# What makes a nanobody bind this helix-turn-helix domain better?

The target is a helix-turn-helix domain-containing protein from Bacteria.

Target sequence: MLGEAVRARRLELDVSQEKLAEMVNVHRNYVGKIERGEQNLTIETLVRFAETFKCRPSDLLSEAGL

Starting nanobody, the first template (both chains are numbered sequentially as shown): EVQLVESGGGLVRAGGSLRLSCAASLRSPSLSIVLWGWFRQDPGKEREFVAAISGKGSQSSYPDSVKGRFTISKDNARNAVYLQMNNLKPEDTAVYYCAVRLRGSTSAELYAYWGQGTQVTVSS

Every structure, contact and binding outcome below is computed; nothing here has been measured in a lab.

## Round 1: L35H + A52K

For the binder carrying L35H + A52K, association with the target is predicted to be disfavored relative to the template. L35, in CDR1, packs against the target's A8 and L11, on one of its helices. A52, in CDR2, only grazes L11. The model doesn't settle on a placement for either new side chain. Histidine is more polar than leucine, so it may suit the A8/L11 patch less well, but the two changes can't be separated. The template stays as it was.

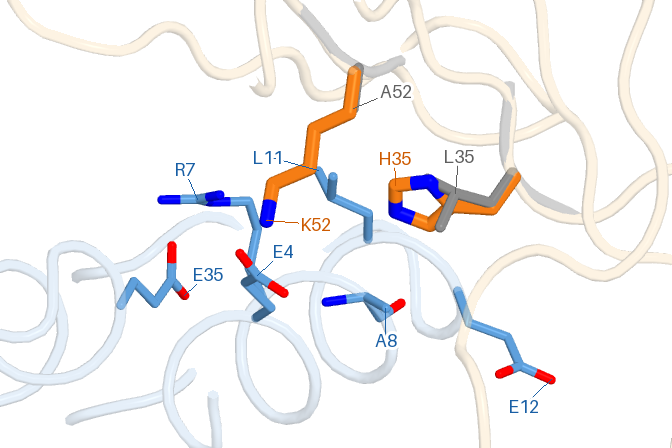
L35H and A52K laid onto the earlier design's pose, with the old side chains in gray, the new ones in orange and target residues including A8, L11 and E12 in blue. Only one of the repeated predictions is pictured each time, with dashes for its possible hydrogen bonds; the description keeps to bonds found in a majority of the models.

## Round 2: S54G + S107A

On this prediction, S54G + S107A would make binding no different. S54, in CDR2, packs on the target's L11 and D14 and hydrogen-bonds to D14, which sits in a loop. G54 keeps only a faint touch on L11. In CDR3, S107 has a marginal contact with the target's E63, and A107 has nothing steady. Losing the D14 contacts at so little predicted cost is a surprise that the contacts don't explain. Neither change is carried forward.

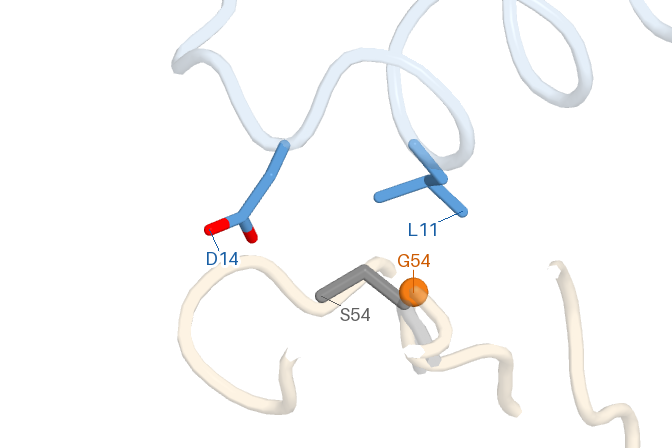
Close-up of S54G, with target residues L11 and D14.

## Round 3: S54T

Carrying S54T, the binder is predicted to bind far worse than the template. This is the same CDR2 position beside the target's L11 and D14, now changed alone. Threonine keeps serine's hydroxyl and adds a methyl group, yet the model finds no pose it trusts. The likeliest reading is that the spot is tight and the extra bulk is unwelcome. S54 stays.

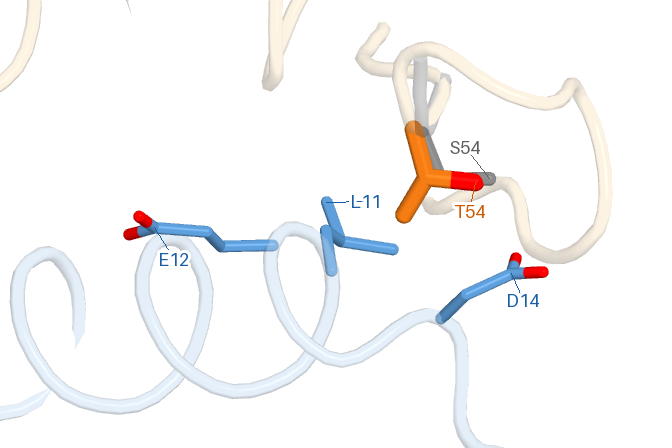
S54T laid onto the earlier design's pose, near target residues L11, E12 and D14.

## Round 4: L35T

Introduced into this binder, L35T is predicted to be a large improvement for binding. T35 still packs on the target's A8 and L11, and its side chain adds a hydrogen bond to the backbone of A8. Elsewhere, the binder's F39 now packs on the target's E4, and Y111 on A8. Threonine is small and has both a methyl and a hydroxyl, which probably lets it pack and hydrogen-bond at once. L35T joins the template.

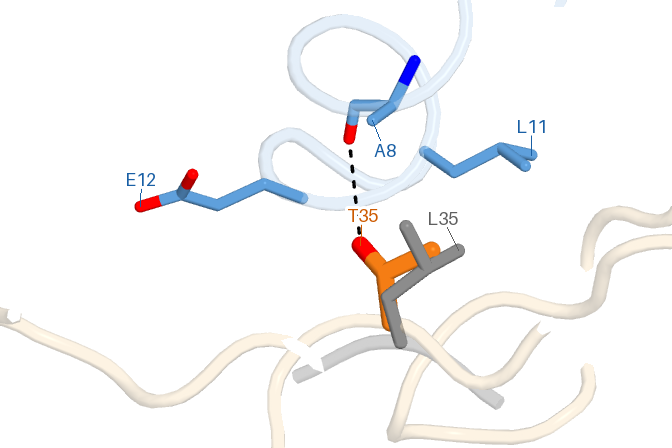
Close-up of L35T, with target residues A8, L11 and E12.

## Round 5: S61E + R101Q + L110Y

If S61E + R101Q + L110Y is applied to the binder, predicted binding will go down sharply. In the template, S61 (CDR2) packs on the target's R7. R101 (CDR3) forms salt bridges with E12 and E63, despite sitting near the like-charged R9. L110 (CDR3) packs on E4, A5, A8 and E63. None of the three replacements gets a dependable placement. Glutamine has no charge, so R101Q probably gives up the salt bridges, though the blame can't be divided. The template is unchanged.

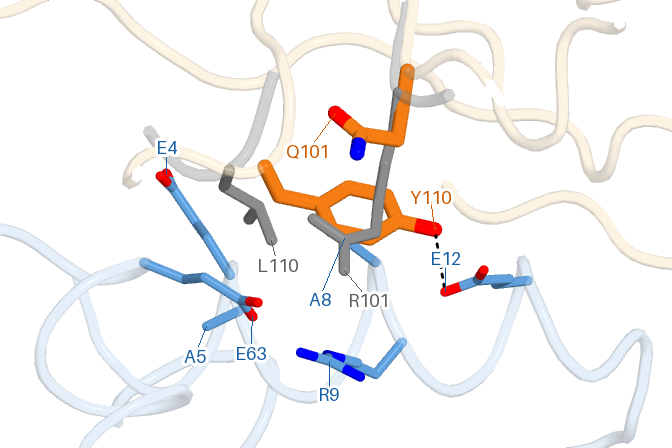
Close-up of R101Q and L110Y, with target residues including E4, A8, R9, E12 and E63.

## Round 6: Q59E + E109H + L110V

For the binder carrying Q59E + E109H + L110V, association is predicted to be favored over the template. In CDR2, E59 keeps Q59's packing on the target's D14, V15 and S16, and its backbone hydrogen-bonds to D14. In CDR3, H109 lightly touches E63, where E109 made no steady contact. V110 holds on to E4, A5 and E63 but gives up A8, and Y111 loses its packing on A8. Removing a negative charge near E63 may help, but the gain belongs to the set. All three changes enter the template.

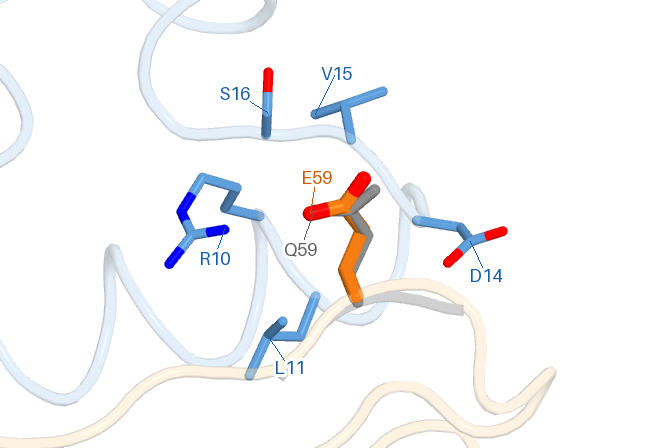
Close-up of Q59E, with target residues including L11, D14, V15 and S16.

## Round 7: A52P + S54L + S58R

On this prediction, A52P + S54L + S58R would make binding much weaker. All three sit in CDR2: A52 barely meets the target's L11, S54 packs on L11 and D14, and both S54 and S58 hydrogen-bond to D14. With the changes, no reliable pose emerges. Leucine is larger than serine and nonpolar, so it is probably a poor neighbor for D14. The arginine's positive charge should suit D14, but it doesn't rescue this combination. The template stands.

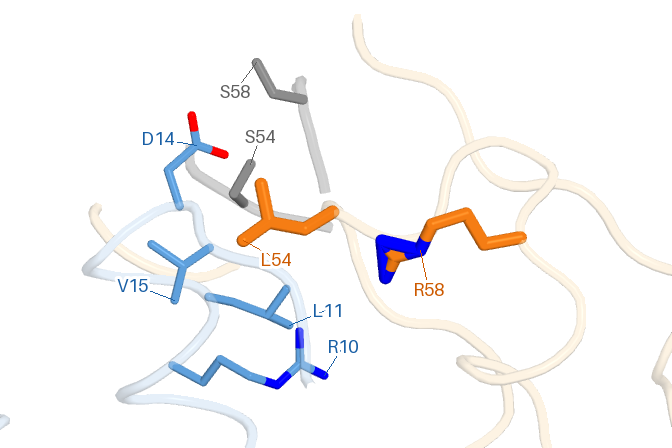
S54L and S58R laid onto the earlier design's pose, with target residues R10, L11, D14 and V15.

## Round 8: S61G

Carrying S61G, the binder is predicted to bind worse than the template. S61 now packs on the target's R7 and hydrogen-bonds to R10, both on the same helix. Glycine has no side chain to do either, and G61 makes no steady contact. That loss probably accounts for the drop, and since this change is alone, the result belongs to it. S61 is kept.

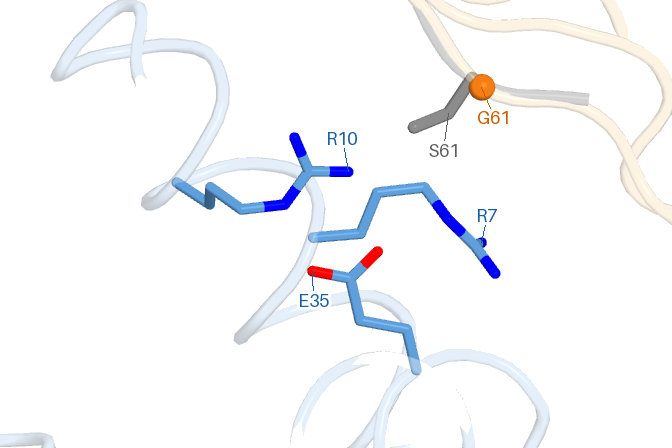
Close-up of S61G, with target residues R7, R10 and E35.

## Round 9: A52V + E59W + R101N

Introduced into this binder, A52V + E59W + R101N is predicted to be a severe setback for binding. A52 only brushes the target's L11, while E59 lies along the D14–S16 loop and R101 bridges to E12 and E63. The model commits to no pose for the new side chains. Tryptophan is much bulkier than glutamate and probably fits poorly against that loop, but R101N also removes a charge. Nothing is carried forward.

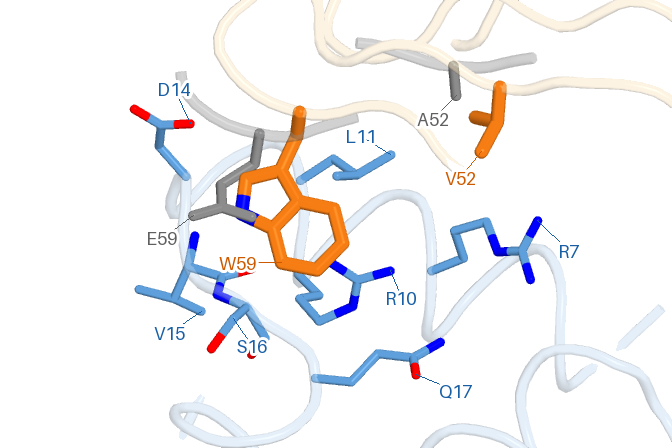
Close-up of A52V and E59W, with target residues including L11, D14, V15 and S16.

## Round 10: T35N + S58F

If T35N + S58F is applied to the binder, predicted binding will drop steeply. T35 packs on the target's L11 and hydrogen-bonds to the backbone of A8, while S58 hydrogen-bonds to D14. Neither replacement is placed with any certainty. Phenylalanine can't hydrogen-bond through its side chain, so it is probably a bad match for the acidic D14. How much N35 contributes is unknown. The template keeps T35 and S58.

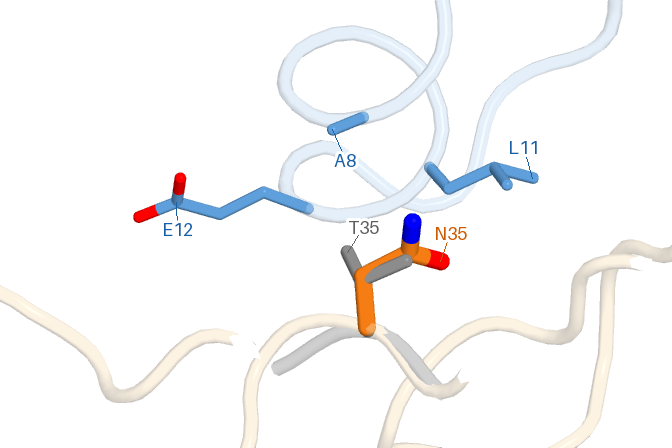
T35N laid onto the earlier design's pose, with target residues A8, L11 and E12.

## Round 11: S54A + S61G

For the binder carrying S54A + S61G, association is predicted to be strongly disfavored relative to the template. S54 contacts the target's L11 and D14; S61 contacts R7 and R10. Neither new residue has a trustworthy placement. S61G alone cost less in round 8, so A54 probably adds to the damage. Why alanine should hurt here when glycine was tolerated in an earlier template isn't clear from the contacts. Both serines stay.

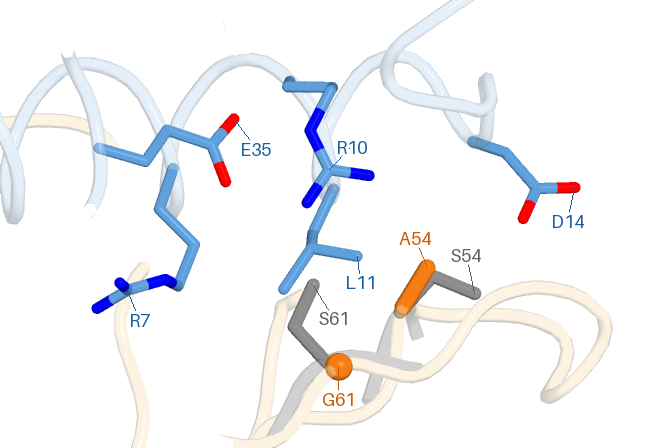
S54A and S61G laid onto the earlier design's pose, with target residues including R7, R10, L11 and D14.

## Round 12: K56S

On this prediction, K56S would make binding far weaker. K56, in CDR2, packs on the target's D14. S56 gains a hydrogen bond to D14, but its neighbors lose theirs: S54 no longer packs on D14, and the hydrogen bonds from S58 and from E59's backbone vanish. Lysine's positive charge probably suits the acidic D14 better than a neutral serine does. K56 remains.

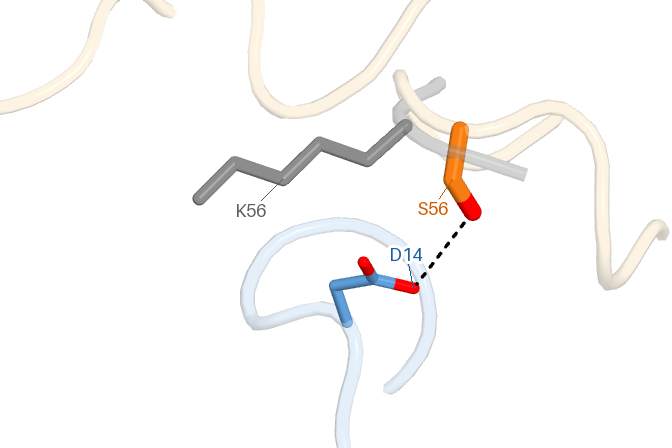
Close-up of K56S, with target residue D14.

## Round 13: I53V + H109N + Y111F

Carrying I53V + H109N + Y111F, the binder is predicted to bind far worse than the template. The contacts barely move: V53 grazes the target's L11 just as I53 did, and N109 brushes E63 just as H109 did. Only Y111 changes, with its light touches on E4 and A8 gone in F111. That seems too little to explain so large a fall, and the three changes can't be told apart. The template is untouched.

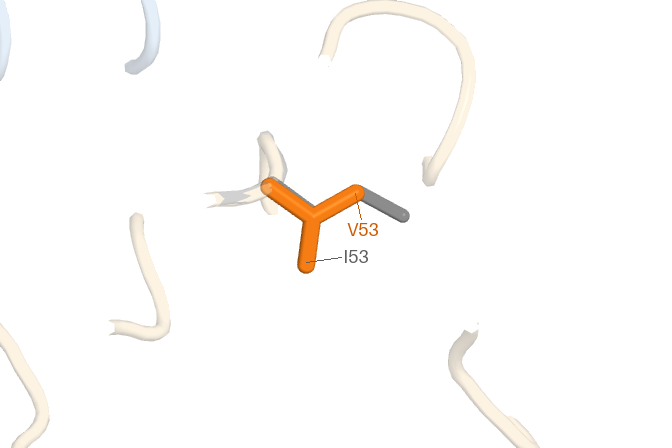
Close-up of I53V, where no target residue is near enough to be drawn.

## Round 14: S32E + S58R

Introduced into this binder, S32E + S58R is predicted to be an improvement for binding. In CDR2, R58 replaces S58's hydrogen bond to the target's D14 with packing and a salt bridge to that same residue. In CDR1, position 32 has no steady target contact before or after. Y111 packs on A8 again. The pairing of opposite charges at D14 is the likeliest reason, though the changes weren't tested apart. Both go into the template.

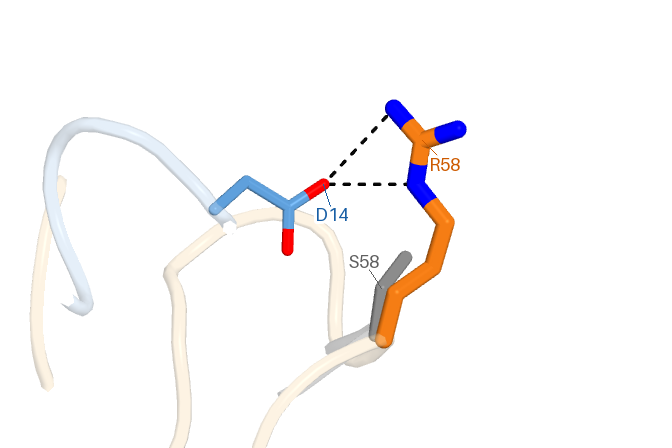
Close-up of S58R, with target residue D14.

## Round 15: S54W

If S54W is applied to the binder, predicted binding will go down by a wide margin. S54 still packs on the target's L11 and D14 and hydrogen-bonds to D14. Tryptophan is many times larger, and the model can't place it convincingly. As with threonine, excess size is the simplest explanation. S54 stays put.

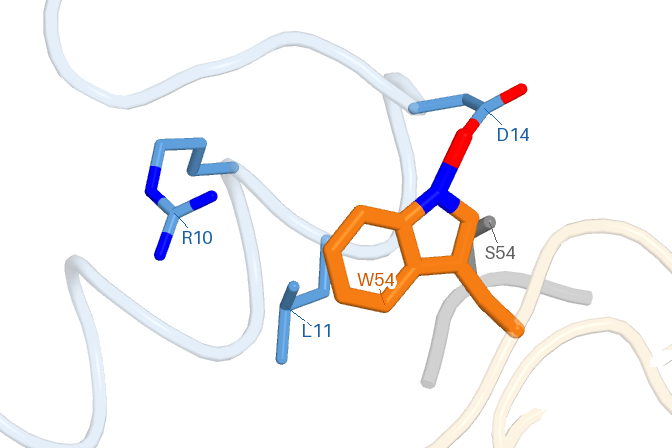
Close-up of S54W, with target residues R10, L11 and D14.

## Round 16: S61Q + H109Y + Y111D

For the binder carrying S61Q + H109Y + Y111D, association is predicted to be heavily disfavored relative to the template. The changes touch S61's contacts with the target's R7 and R10, H109's slight contact with E63 and Y111's packing on A8. No dependable pose results. Aspartate is much smaller than tyrosine and charged, so it probably can't cover A8 in the same way, but any of the three could be at fault. None is adopted.

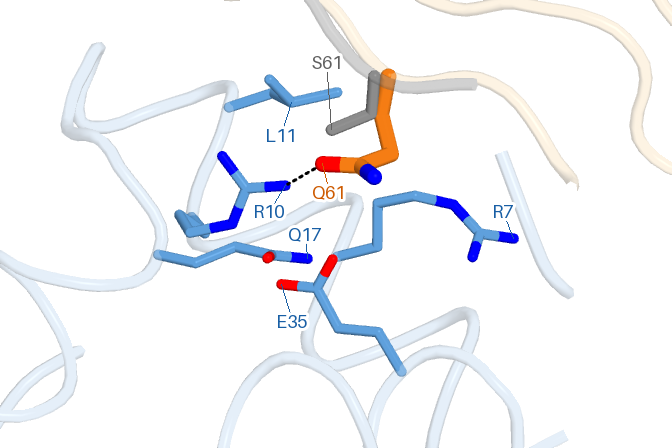
Close-up of S61Q, with target residues including R7, R10, L11 and E35.

## Round 17: I53T + S54E + S61R

On this prediction, I53T + S54E + S61R would make binding much weaker. I53 skims the target's L11, S54 meets L11 and D14, and S61 meets R7 and R10. All three new side chains are left without a credible placement. R61 would put a positive charge near two arginines, a likely source of repulsion, though the others may share the blame. The template holds.

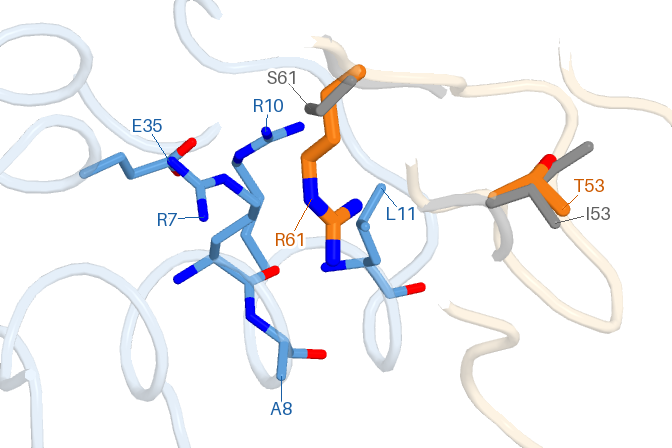
I53T and S61R laid onto the earlier design's pose, with target residues including R7, R10 and L11.

## Round 18: I53Y

Carrying I53Y, the binder is predicted to bind far worse than the template. I53, in CDR2, has only a glancing contact with the target's L11, so there is little to lose directly. Tyrosine is larger and more polar, and the model finds no firm position for it. Probably there isn't room for the ring. I53 is retained.

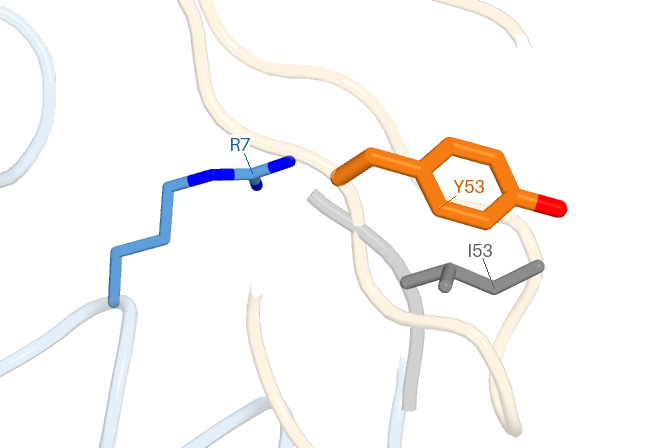
Close-up of I53Y, with target residue R7.

## Round 19: T35R + S107A

Introduced into this binder, T35R + S107A is predicted to be a major setback for binding. T35 packs on the target's A8 and L11 and hydrogen-bonds to A8's backbone; S107 barely reaches E63. Neither replacement is placed reliably. Arginine is long and charged, so it probably fits badly where a small threonine sat. S107A was also part of the neutral round 2, which makes T35R the likelier culprit. The template is unchanged.

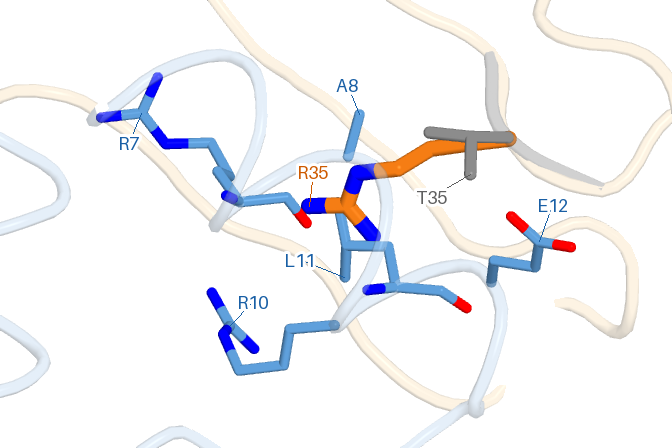
T35R laid onto the earlier design's pose, with target residues including R7, A8, L11 and E12.

## The best design

The template from round 14 finishes as the overall best, predicted to bind far better than the starting nanobody. It carries S32E + L35T + S58R + Q59E + E109H + L110V.

Final sequence: EVQLVESGGGLVRAGGSLRLSCAASLRSPSLEIVTWGWFRQDPGKEREFVAAISGKGRESSYPDSVKGRFTISKDNARNAVYLQMNNLKPEDTAVYYCAVRLRGSTSAHVYAYWGQGTQVTVSS

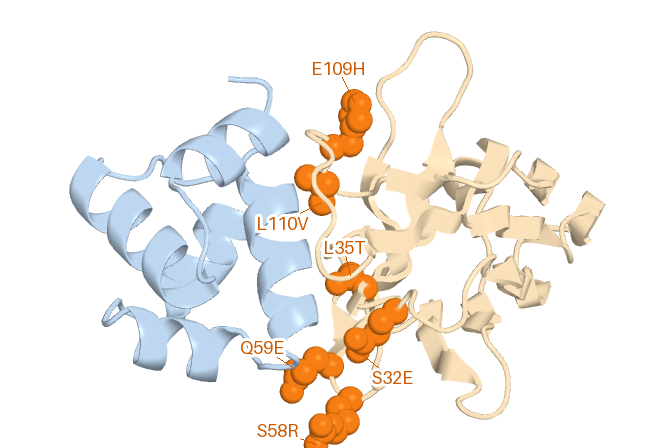
The whole final complex, with the target in pale blue, the binder in pale orange and the side chains that differ from the start as orange spheres.

## What this target wants from a binder

The predictions favor a small side chain at position 35 that can both pack on A8 and L11 and hydrogen-bond to A8's backbone. Threonine is the clearest single gain; histidine, asparagine and arginine all appear in losing rounds.

Around D14, they favor positive charge at 56 and 58. The case for K56 is direct, while R58 won alongside S32E and failed alongside A52P + S54L. E59 works next to this loop, but its benefit was never isolated.

Keep serine at 54. Threonine and tryptophan each fail alone, and glycine was merely neutral, in company. Keep serine at 61 too, facing R7 and R10: glycine alone is worse, and glutamate, glutamine and arginine all sit in losing sets. Avoid tyrosine at 53.

In CDR3, R101 is worth keeping for its salt bridges to E12 and E63, since both sets that removed its charge lost badly. V110 packs on E4, A5 and E63, and Y111 on A8. Replacing Y111 looks risky, though only combinations were tried.